An antibody Fv against a HicB-like antitoxin

The target was the HicB-like antitoxin of toxin-antitoxin system domain-containing protein from Enterocloster bolteae.

Target sequence: MTFTYPAVFTPHKNDKGYHVTFPDLQCCEADGPDLEDAVEHAREAAYNWLYLEIEEKTFEFPPQTHMEDIRLEEGEFLKHIMVTVKLLPDND

Starting Fv, numbered sequentially along each chain: VH: QVQLKESGPGLVAPSQSLSITCTVSGFSLTSYPVHWVRQPPGKGLEWLGVIFPVGYTKYNSALMSRVSISKDNSKSQVFLKMKSLQTDDTAMYYCARPLHGRRDGGGVLYYWGQGTSVTVSS VL: QAVVTQESALTTSPGETVTLTCRSSTGAVTSRRSANWVQEKPDHLFTGLIGGTLNRIPGVPARFSGSLIGDKAALTITGAQTEDEAIYFCALYYLAQFVFGGGTKLTVL

Predicted structure:
Amino acid sequence: MTFTYPAVFTPHKNDKGYHVTFPDLQCCEADGPDLEDAVEHAREAAYNWLYLEIEEKTFEFPPQTHMEDIRLEEGEFLKHIMVTVKLLPDND
Amino acid sequence: QVQLKESGPGLVAPSQSLSITCTVSGFSLTSYPVHWVRQPPGKGLEWLGVIFPVGYTKYNSALMSRVSISKDNSKSQVFLKMKSLQTDDTAMYYCARPLHGRRDGGGVLYYWGQGTSVTVSS
Amino acid sequence: QAVVTQESALTTSPGETVTLTCRSSTGAVTSRRSANWVQEKPDHLFTGLIGGTLNRIPGVPARFSGSLIGDKAALTITGAQTEDEAIYFCALYYLAQFVFGGGTKLTVL
Repeated sequence: MTFTYPAVFTPHKNDKGYHVTFPDLQCCEADGPDLEDAVEHAREAAYNWLYLEIEEKTFEFPPQTHMEDIRLEEGEFLKHIMVTVKLLPDND
Repeated sequence: QVQLKESGPGLVAPSQSLSITCTVSGFSLTSYPVHWVRQPPGKGLEWLGVIFPVGYTKYNSALMSRVSISKDNSKSQVFLKMKSLQTDDTAMYYCARPLHGRRDGGGVLYYWGQGTSVTVSS
Repeated sequence: QAVVTQESALTTSPGETVTLTCRSSTGAVTSRRSANWVQEKPDHLFTGLIGGTLNRIPGVPARFSGSLIGDKAALTITGAQTEDEAIYFCALYYLAQFVFGGGTKLTVL
């Protein structure tokens, strides 16, 4: 099952890295020393966040917010992050 | 059941380094961030830093030159190291974990260890 | 660095309503810069009460509520109990970082 969410990239003050947050995935956070690493860490964070919904058997996956509705602060930008989570049959 | 437990040296001489271990159970370090917080005697709380599930770290900017956080996922351990200790580093040191985001509404640290006392004195 | 200001101490009585406040030196509390409330009871027993400024954590008694009053975050205890005597810390959360206030000692007489 494939999910796509907008992610906000906030540049670090003193280096080339970014902090990444997800408006729709509450407290899903990532950080990286450059854009490439920040994107990869964000994908892993989103995967883990969604997997915890499955592991806890709540299955409450938030809808994505439209990018135009997301307010950005100075220097921030958006990227869509896509993750694929495999849903295995429950044989129990 | 989620538990966190700090273990540290107790007494440290000035200018020396501090190492504290947080041993966790009931959850995986690949799933949750772990934060470090300290409380000097008779004072409030000070956030020190966080380690994310992927192993990346972020620190309090006032302390970042002296603080290092690492972990061993297979041993369920998170490590706090501080160098160049002074007497004002005397505090209770805690590790803490948030709930999964949809349940806490914004990152509140719900699970705390019991804390370990560190005294910096000659 | 931001400074978080709280009342140092408040006194109330069982059954009364008391409100603790939390103010940041660097700006308003918003959805991205949220307030969290943590209770400390004797022997270093910490419990999260409120996250995201408004959201009571599951299992926290209904008498605790979070709100925004102007640019300040507030923790209200409606019908205070003797067991609510504790120190209450406000923490501002932004980009996975916390800034704690000095804590409010609540006495229930």

All structures and binding effects here are model predictions, not experimental findings.

With heavy-chain p.Thr30Arg + p.Asp104Gly, the predicted association with the target improved. Position 30, in CDR-H1, only grazed target Asn48 with either side chain, and Gly104 in CDR-H3 gave up the aspartate's faint contact with target Cys27. Nearby, heavy-chain His100 gained a hydrogen bond to the backbone of target Trp49. Both mutations made the binder more positive, which may have suited this acidic target, but the contacts did not show which mattered. This variant became the baseline.

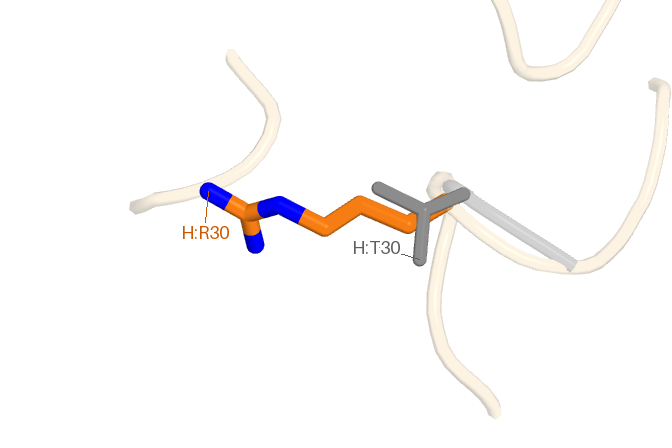
Heavy-chain p.Thr30Arg, with no target residue near enough to draw; close-ups show old side chains in gray, new ones in orange and target residues in blue. In every panel, a dashed line is a polar contact in that particular model; a bond that most other predictions lack is treated as absent in the text.

Our model estimated that heavy-chain p.Pro53Ile + p.Pro98Ile boosted binding greatly. In CDR-H2, Pro53 had hardly reached Asn48 on the target's helix, whereas isoleucine packed against it. In CDR-H3, Pro98 had lacked a steady partner, whereas isoleucine settled against Cys27 in a target loop. The branched hydrocarbon side chains presumably filled space that the compact prolines had left empty, although light-chain Ala96 lost a backbone hydrogen bond to target Glu29. Both were carried forward, making a baseline with four mutations.

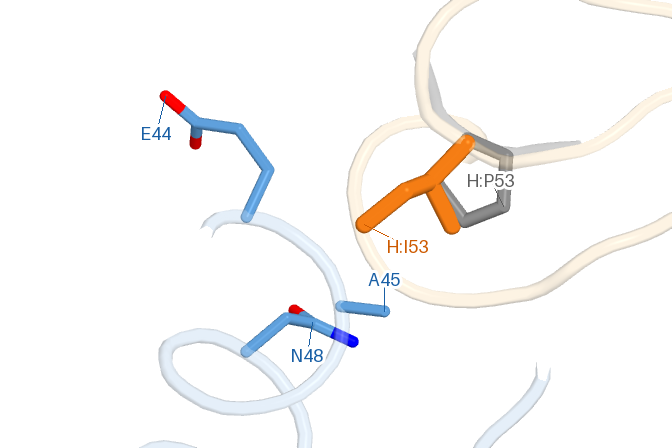
Heavy-chain p.Pro53Ile with target Glu44, Ala45 and Asn48.

Heavy-chain p.Lys58His + light-chain p.Ala96Asn was likely a major setback. Lys58, in CDR-H2, had formed a hydrogen bond with target His19 and a salt bridge with Asp31, while Ala96, in CDR-L3, had rested against target Glu29. The variant could not be placed reliably on the target, so its contacts were unknown. Histidine, being shorter and mostly uncharged, was plausibly a poor substitute for lysine. The baseline stayed.

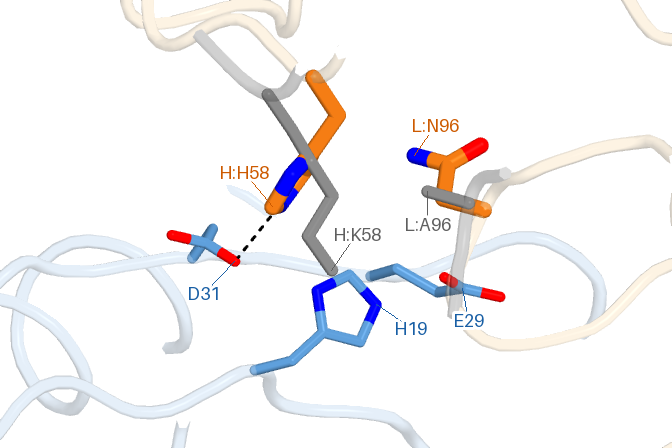
Heavy-chain p.Lys58His + light-chain p.Ala96Asn with target His19, Glu29 and Asp31.

For heavy-chain p.Phe52Leu + light-chain p.Leu95Thr, the predicted affinity went down. The Phe52 ring in CDR-H2 had lain across Glu29 and Asp31 on a target strand, while leucine met only Ala30. In CDR-L3, Leu95 had covered target Thr10 and His19, while threonine kept only His19. Heavy-chain Tyr56 also traded target Pro33 and His41 for His12, and light-chain Arg32 lost its salt bridge to target Glu73. The smaller side chains seemed to cover the strands less well, and neither was kept.

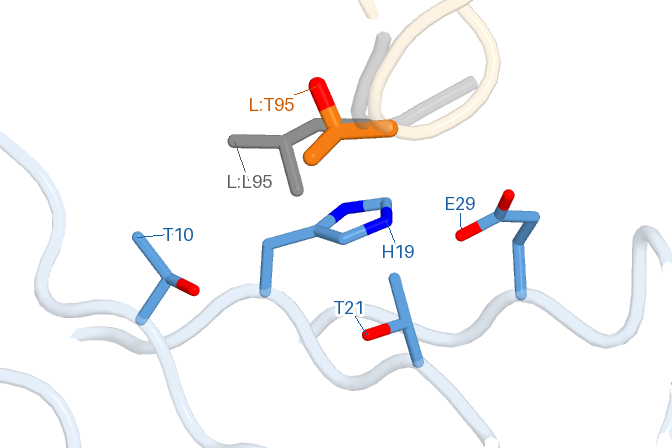
Light-chain p.Leu95Thr with target Thr10, His19, Thr21 and Glu29.

Introduced into this binder, heavy-chain p.Phe52Trp + light-chain p.Leu95Arg was a large predicted setback. The same two positions now carried bigger side chains, and no dependable binding arrangement emerged. Crowding, or a charge where leucine had packed, could have been responsible, but there were no contacts to settle it. The baseline stood.

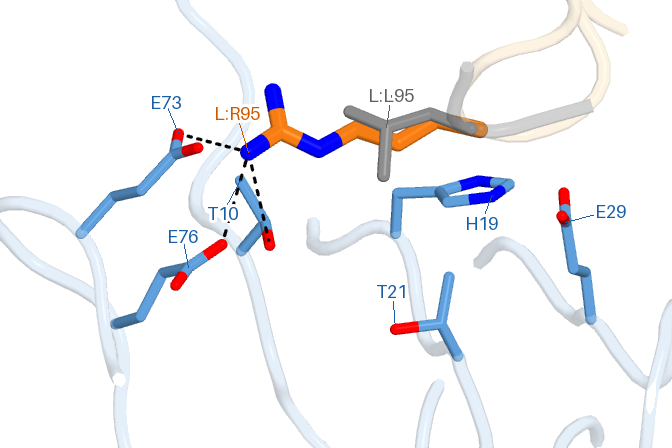
Light-chain p.Leu95Arg with target Thr10, His19, Thr21, Glu29, Glu73 and Glu76.

With heavy-chain p.Tyr56Val + p.Gly106Glu, the modelled association deteriorated sharply. Tyr56, in CDR-H2, had spanned target Asp31, Gly32, Pro33 and His41, but valine reached only Asp31. Glu106 in CDR-H3 packed against target Gln26, which glycine had merely brushed, and heavy-chain Ser31 came away from target Leu52. Losing the broad ring and adding negative charge near an acidic target were both plausible costs. The pair was dropped.

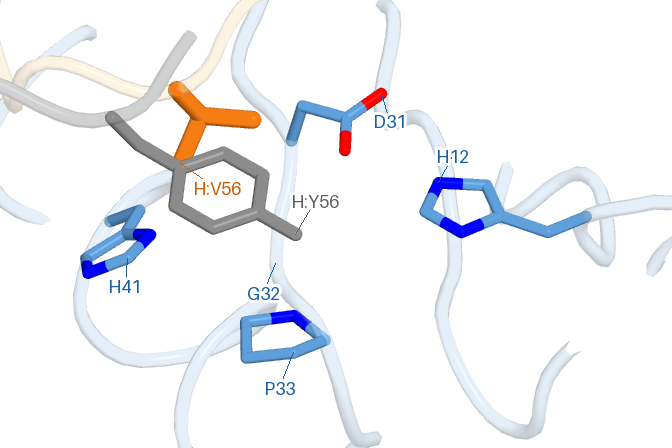
Heavy-chain p.Tyr56Val with target His12, Asp31, Gly32, Pro33 and His41.

Our model estimated that heavy-chain p.Arg102Gly + p.Arg103Tyr left binding about the same. Glycine gave up the salt bridge between Arg102 and target Glu60, while Tyr103 packed against and hydrogen-bonded to target Glu56, which arginine had scarcely met. Heavy-chain Ser31 again lost target Leu52. Either the gains and losses cancelled, or these CDR-H3 positions contributed little. The baseline was unchanged.

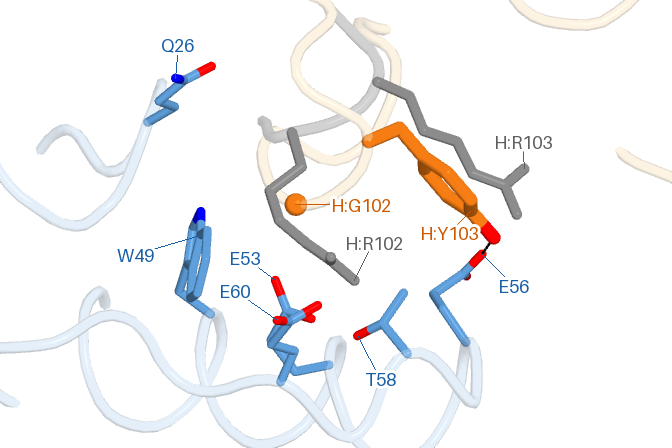
Heavy-chain p.Arg102Gly + p.Arg103Tyr with target Gln26, Trp49, Glu53, Glu56, Thr58 and Glu60.

Heavy-chain p.Tyr32Asp + p.Ile53Tyr was likely a severe setback. Tyr32, in CDR-H1, had packed against target Leu52, whereas aspartate found no steady partner. Tyr53 kept target Asn48 and added Ala45 and a hydrogen bond to the Glu29 backbone. However, heavy-chain Ser31 lost its hold on target Asn48 and Leu52, and heavy-chain His100 lost its hydrogen bond to target Glu53. The grip on the helix apparently loosened, whether through the missing ring or the added bulk. Neither mutation was retained.

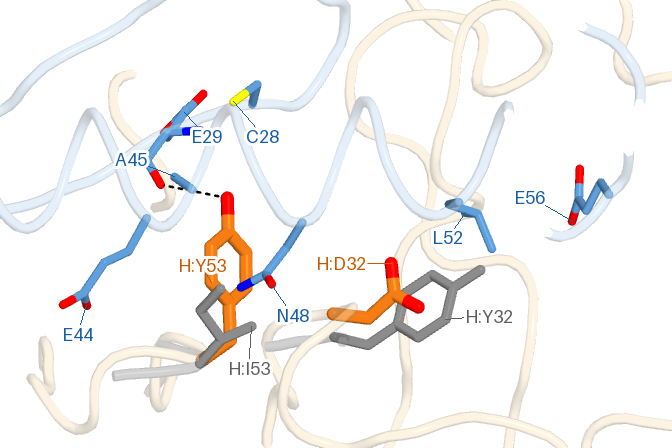
Heavy-chain p.Tyr32Asp + p.Ile53Tyr with target Cys28, Glu29, Glu44, Ala45, Asn48, Leu52 and Glu56.

For heavy-chain p.Phe52Trp + light-chain p.Ala96Met, the computed affinity fell steeply. Trp52 kept target Asp31 and exchanged Glu29 for His19 and Ala30, while Met96 still packed against Glu29 and added a backbone hydrogen bond to it. Meanwhile, heavy-chain Val54 lost target Glu44, and heavy-chain Tyr56 lost target Gly32 and Pro33. The extra bulk may have bought local contacts by displacing the rest of CDR-H2. The baseline remained.

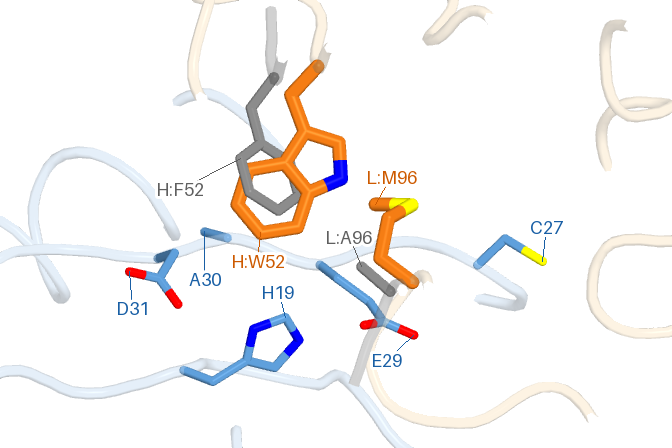
Heavy-chain p.Phe52Trp + light-chain p.Ala96Met with target His19, Cys27, Glu29, Ala30 and Asp31.

Introduced into the baseline, light-chain p.Tyr93Pro + p.Leu95Arg was predicted to be a major setback. Tyr93, in CDR-L3, had packed against target Glu29 and hydrogen-bonded to it. Proline could not supply that bond and may have distorted the loop. As in the earlier variant with Arg95, the complex was too uncertain to interpret, and the pair was discarded.

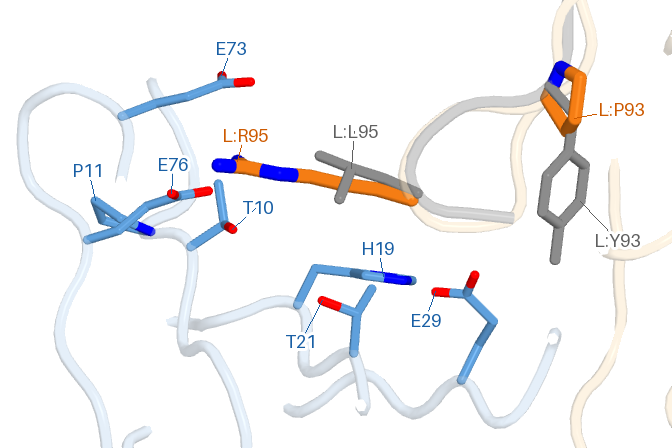
Light-chain p.Tyr93Pro + p.Leu95Arg, laid onto the earlier design's pose, with target Thr10, Pro11, His19, Thr21, Glu29, Glu73 and Glu76.

With heavy-chain p.Tyr56Trp + p.Gly106Ser, the predicted association seemed to hold. Tryptophan preserved the tyrosine's packing against target Asp31, Gly32, Pro33 and His41 and added a hydrogen bond to Asp31. Serine, like glycine, only skimmed target Gln26 and Cys27. A broad ring with a polar group apparently suited position 56, but with no clear gain the baseline stayed.

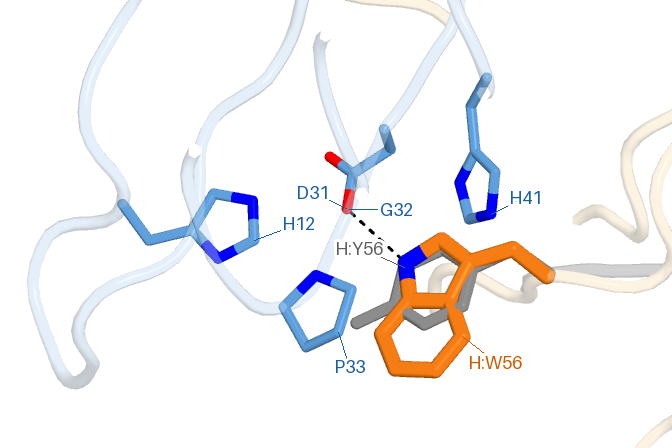
Heavy-chain p.Tyr56Trp with target His12, Asp31, Gly32, Pro33 and His41.

Our model estimated that heavy-chain p.Lys58Ser + light-chain p.Leu95Ser greatly diminished binding. Ser58 lost the lysine's bonds to target His19 and Asp31, and Ser95 kept His19 but not Thr10. Light-chain Tyr94 also lost its hydrogen bond to target Glu73, and light-chain Ala96 left target Glu29. Both serines were probably too short to do their predecessors' work, and they were not adopted.

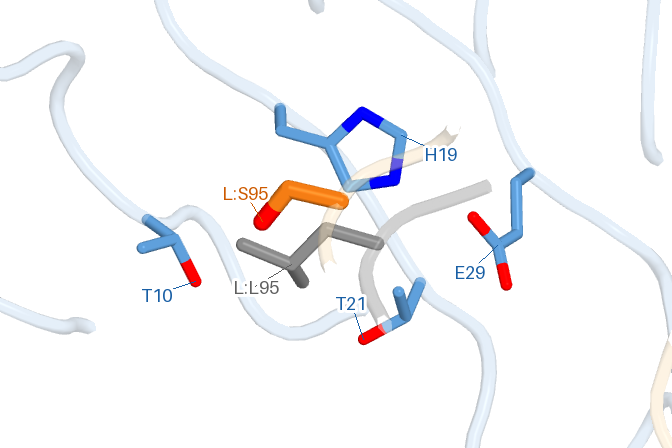
Light-chain p.Leu95Ser with target Thr10, His19, Thr21 and Glu29.

Heavy-chain p.Tyr56Phe + p.Arg102Leu was likely a setback. Phe56 kept target Asp31 but lost Gly32, Pro33 and His41. Leu102 gave up the salt bridge to target Glu60 and only grazed Gln26. Since that bridge had been lost before without a net penalty, suspicion fell on position 56, where a polar group might help seat the ring, although this variant did not isolate it. The baseline was kept.

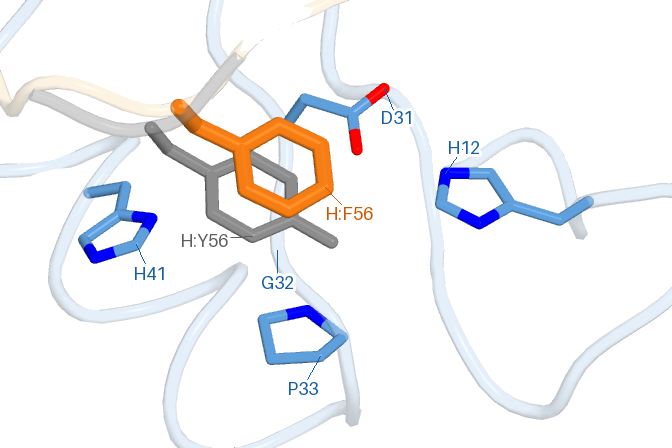
Heavy-chain p.Tyr56Phe with target His12, Asp31, Gly32, Pro33 and His41.

For heavy-chain p.Phe52Tyr + p.Lys58Gln, the predicted affinity dropped substantially. Tyr52 retained target Asp31 but lost Glu29. Gln58 hydrogen-bonded to Asp31, without the lysine's salt bridge or its bond to target His19. Heavy-chain Ile98 also left target Cys27, and two new hydrogen bonds elsewhere did not compensate. A neutral amide may have been an inadequate replacement for the positive charge. This pair was set aside.

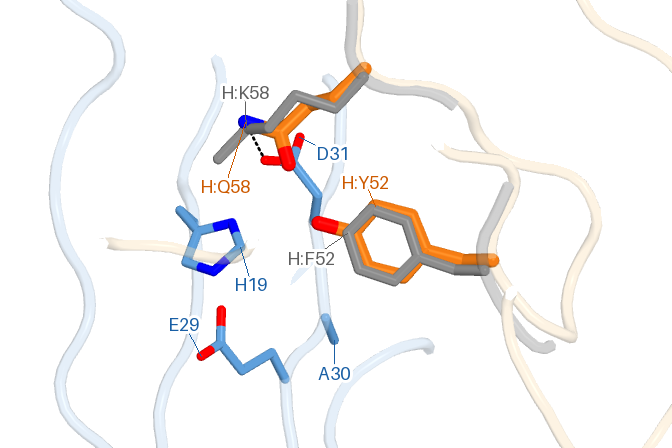
Heavy-chain p.Phe52Tyr + p.Lys58Gln with target His19, Glu29, Ala30 and Asp31.

Introduced into this binder, heavy-chain p.Phe52Leu + p.Gly101Asn was a predicted setback. Asn101, in CDR-H3, packed against target Gln26 and Trp49, which glycine had only approached. Leu52 again traded target Glu29 and Asp31 for Ala30, and heavy-chain Tyr56 again shifted from target His41 toward His12. The repeated pattern suggested that Phe52 helped position its neighbour. The baseline did not change.

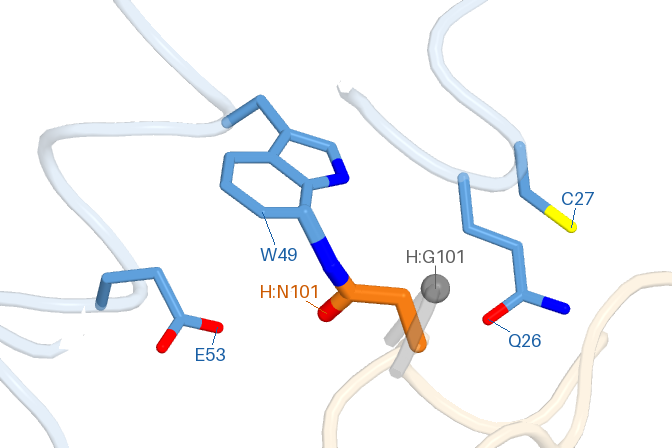
Heavy-chain p.Gly101Asn with target Gln26, Cys27, Trp49 and Glu53.

With heavy-chain p.Phe52Trp + p.Ile98Thr, the computed association deteriorated. Trp52 kept target Glu29 and Asp31 and added His19 and Ala30, but the smaller, polar Thr98 lost target Cys27. Heavy-chain Lys58 lost its hydrogen bond to target His19, and light-chain Arg32 and Tyr94 lost their polar bonds to target Glu73, though Arg32 found other contacts. Once more, the larger ring may have disturbed its surroundings. Neither mutation went forward.

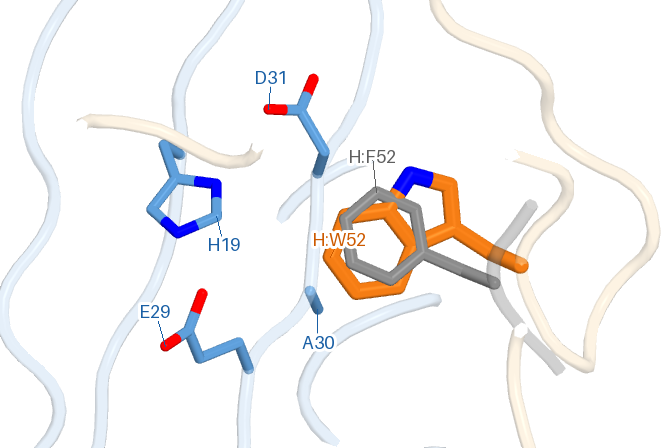
Heavy-chain p.Phe52Trp with target His19, Glu29, Ala30 and Asp31.

Our model estimated that heavy-chain p.Lys58Tyr + light-chain p.Tyr93Asp severely diminished binding. No trustworthy complex was obtained. The pair removed the positive charge beside target Asp31 and put a negative one where tyrosine had bonded to target Glu29, so unfavorable electrostatics was a reasonable guess. The baseline stayed.

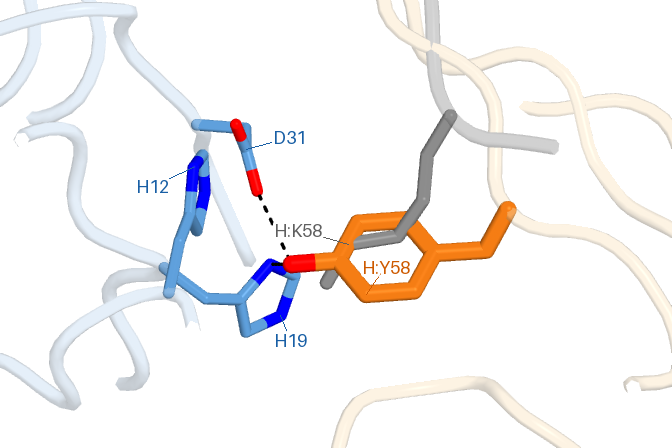
Heavy-chain p.Lys58Tyr with target His12, His19 and Asp31.

The best design overall was therefore the second variant, carrying heavy-chain p.Thr30Arg + p.Pro53Ile + p.Pro98Ile + p.Asp104Gly. It was predicted to bind far better than the starting Fv, with a confidently modelled interface.

Final sequence: VH: QVQLKESGPGLVAPSQSLSITCTVSGFSLRSYPVHWVRQPPGKGLEWLGVIFIVGYTKYNSALMSRVSISKDNSKSQVFLKMKSLQTDDTAMYYCARILHGRRGGGGVLYYWGQGTSVTVSS VL: QAVVTQESALTTSPGETVTLTCRSSTGAVTSRRSANWVQEKPDHLFTGLIGGTLNRIPGVPARFSGSLIGDKAALTITGAQTEDEAIYFCALYYLAQFVFGGGTKLTVL

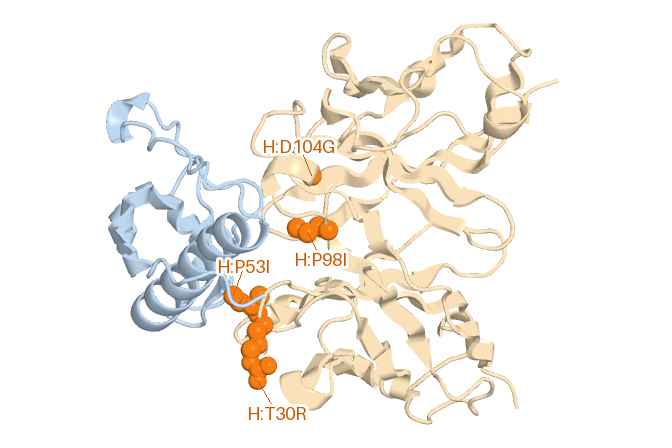
The final complex, with the target in pale blue, the binder in pale orange and side chains that differ from the start as orange spheres.

Because mutations came in pairs, the lessons for individual positions remained inferences. On the target's strands, the predictions favored heavy-chain Phe52 over Glu29 and Asp31, heavy-chain Lys58 reaching His19 and Asp31, and light-chain Leu95 over Thr10 and His19. Every variant that replaced one of these three fared worse. They also favored light-chain Tyr93 and a small residue at light-chain 96 against target Glu29, and tyrosine or tryptophan at heavy-chain 56 to span target Asp31 through Pro33 and His41.

Around the helix and nearby loop, the predictions favored isoleucine at heavy-chain 53 and 98, against target Asn48 and Cys27, and an aromatic heavy-chain Tyr32 against target Leu52. Heavy-chain Ser31, Val54 and His100 completed the helix contacts, while light-chain Arg32, Arg33 and Tyr94 engaged the acidic loop bearing target Glu73 and Glu76. Heavy-chain 102 and 103 appeared more tolerant. The predictions argued against adding acidic side chains, removing the charge at heavy-chain 58, and shrinking or enlarging the side chains at heavy-chain 52 and light-chain 95, even when the replacement made new contacts of its own.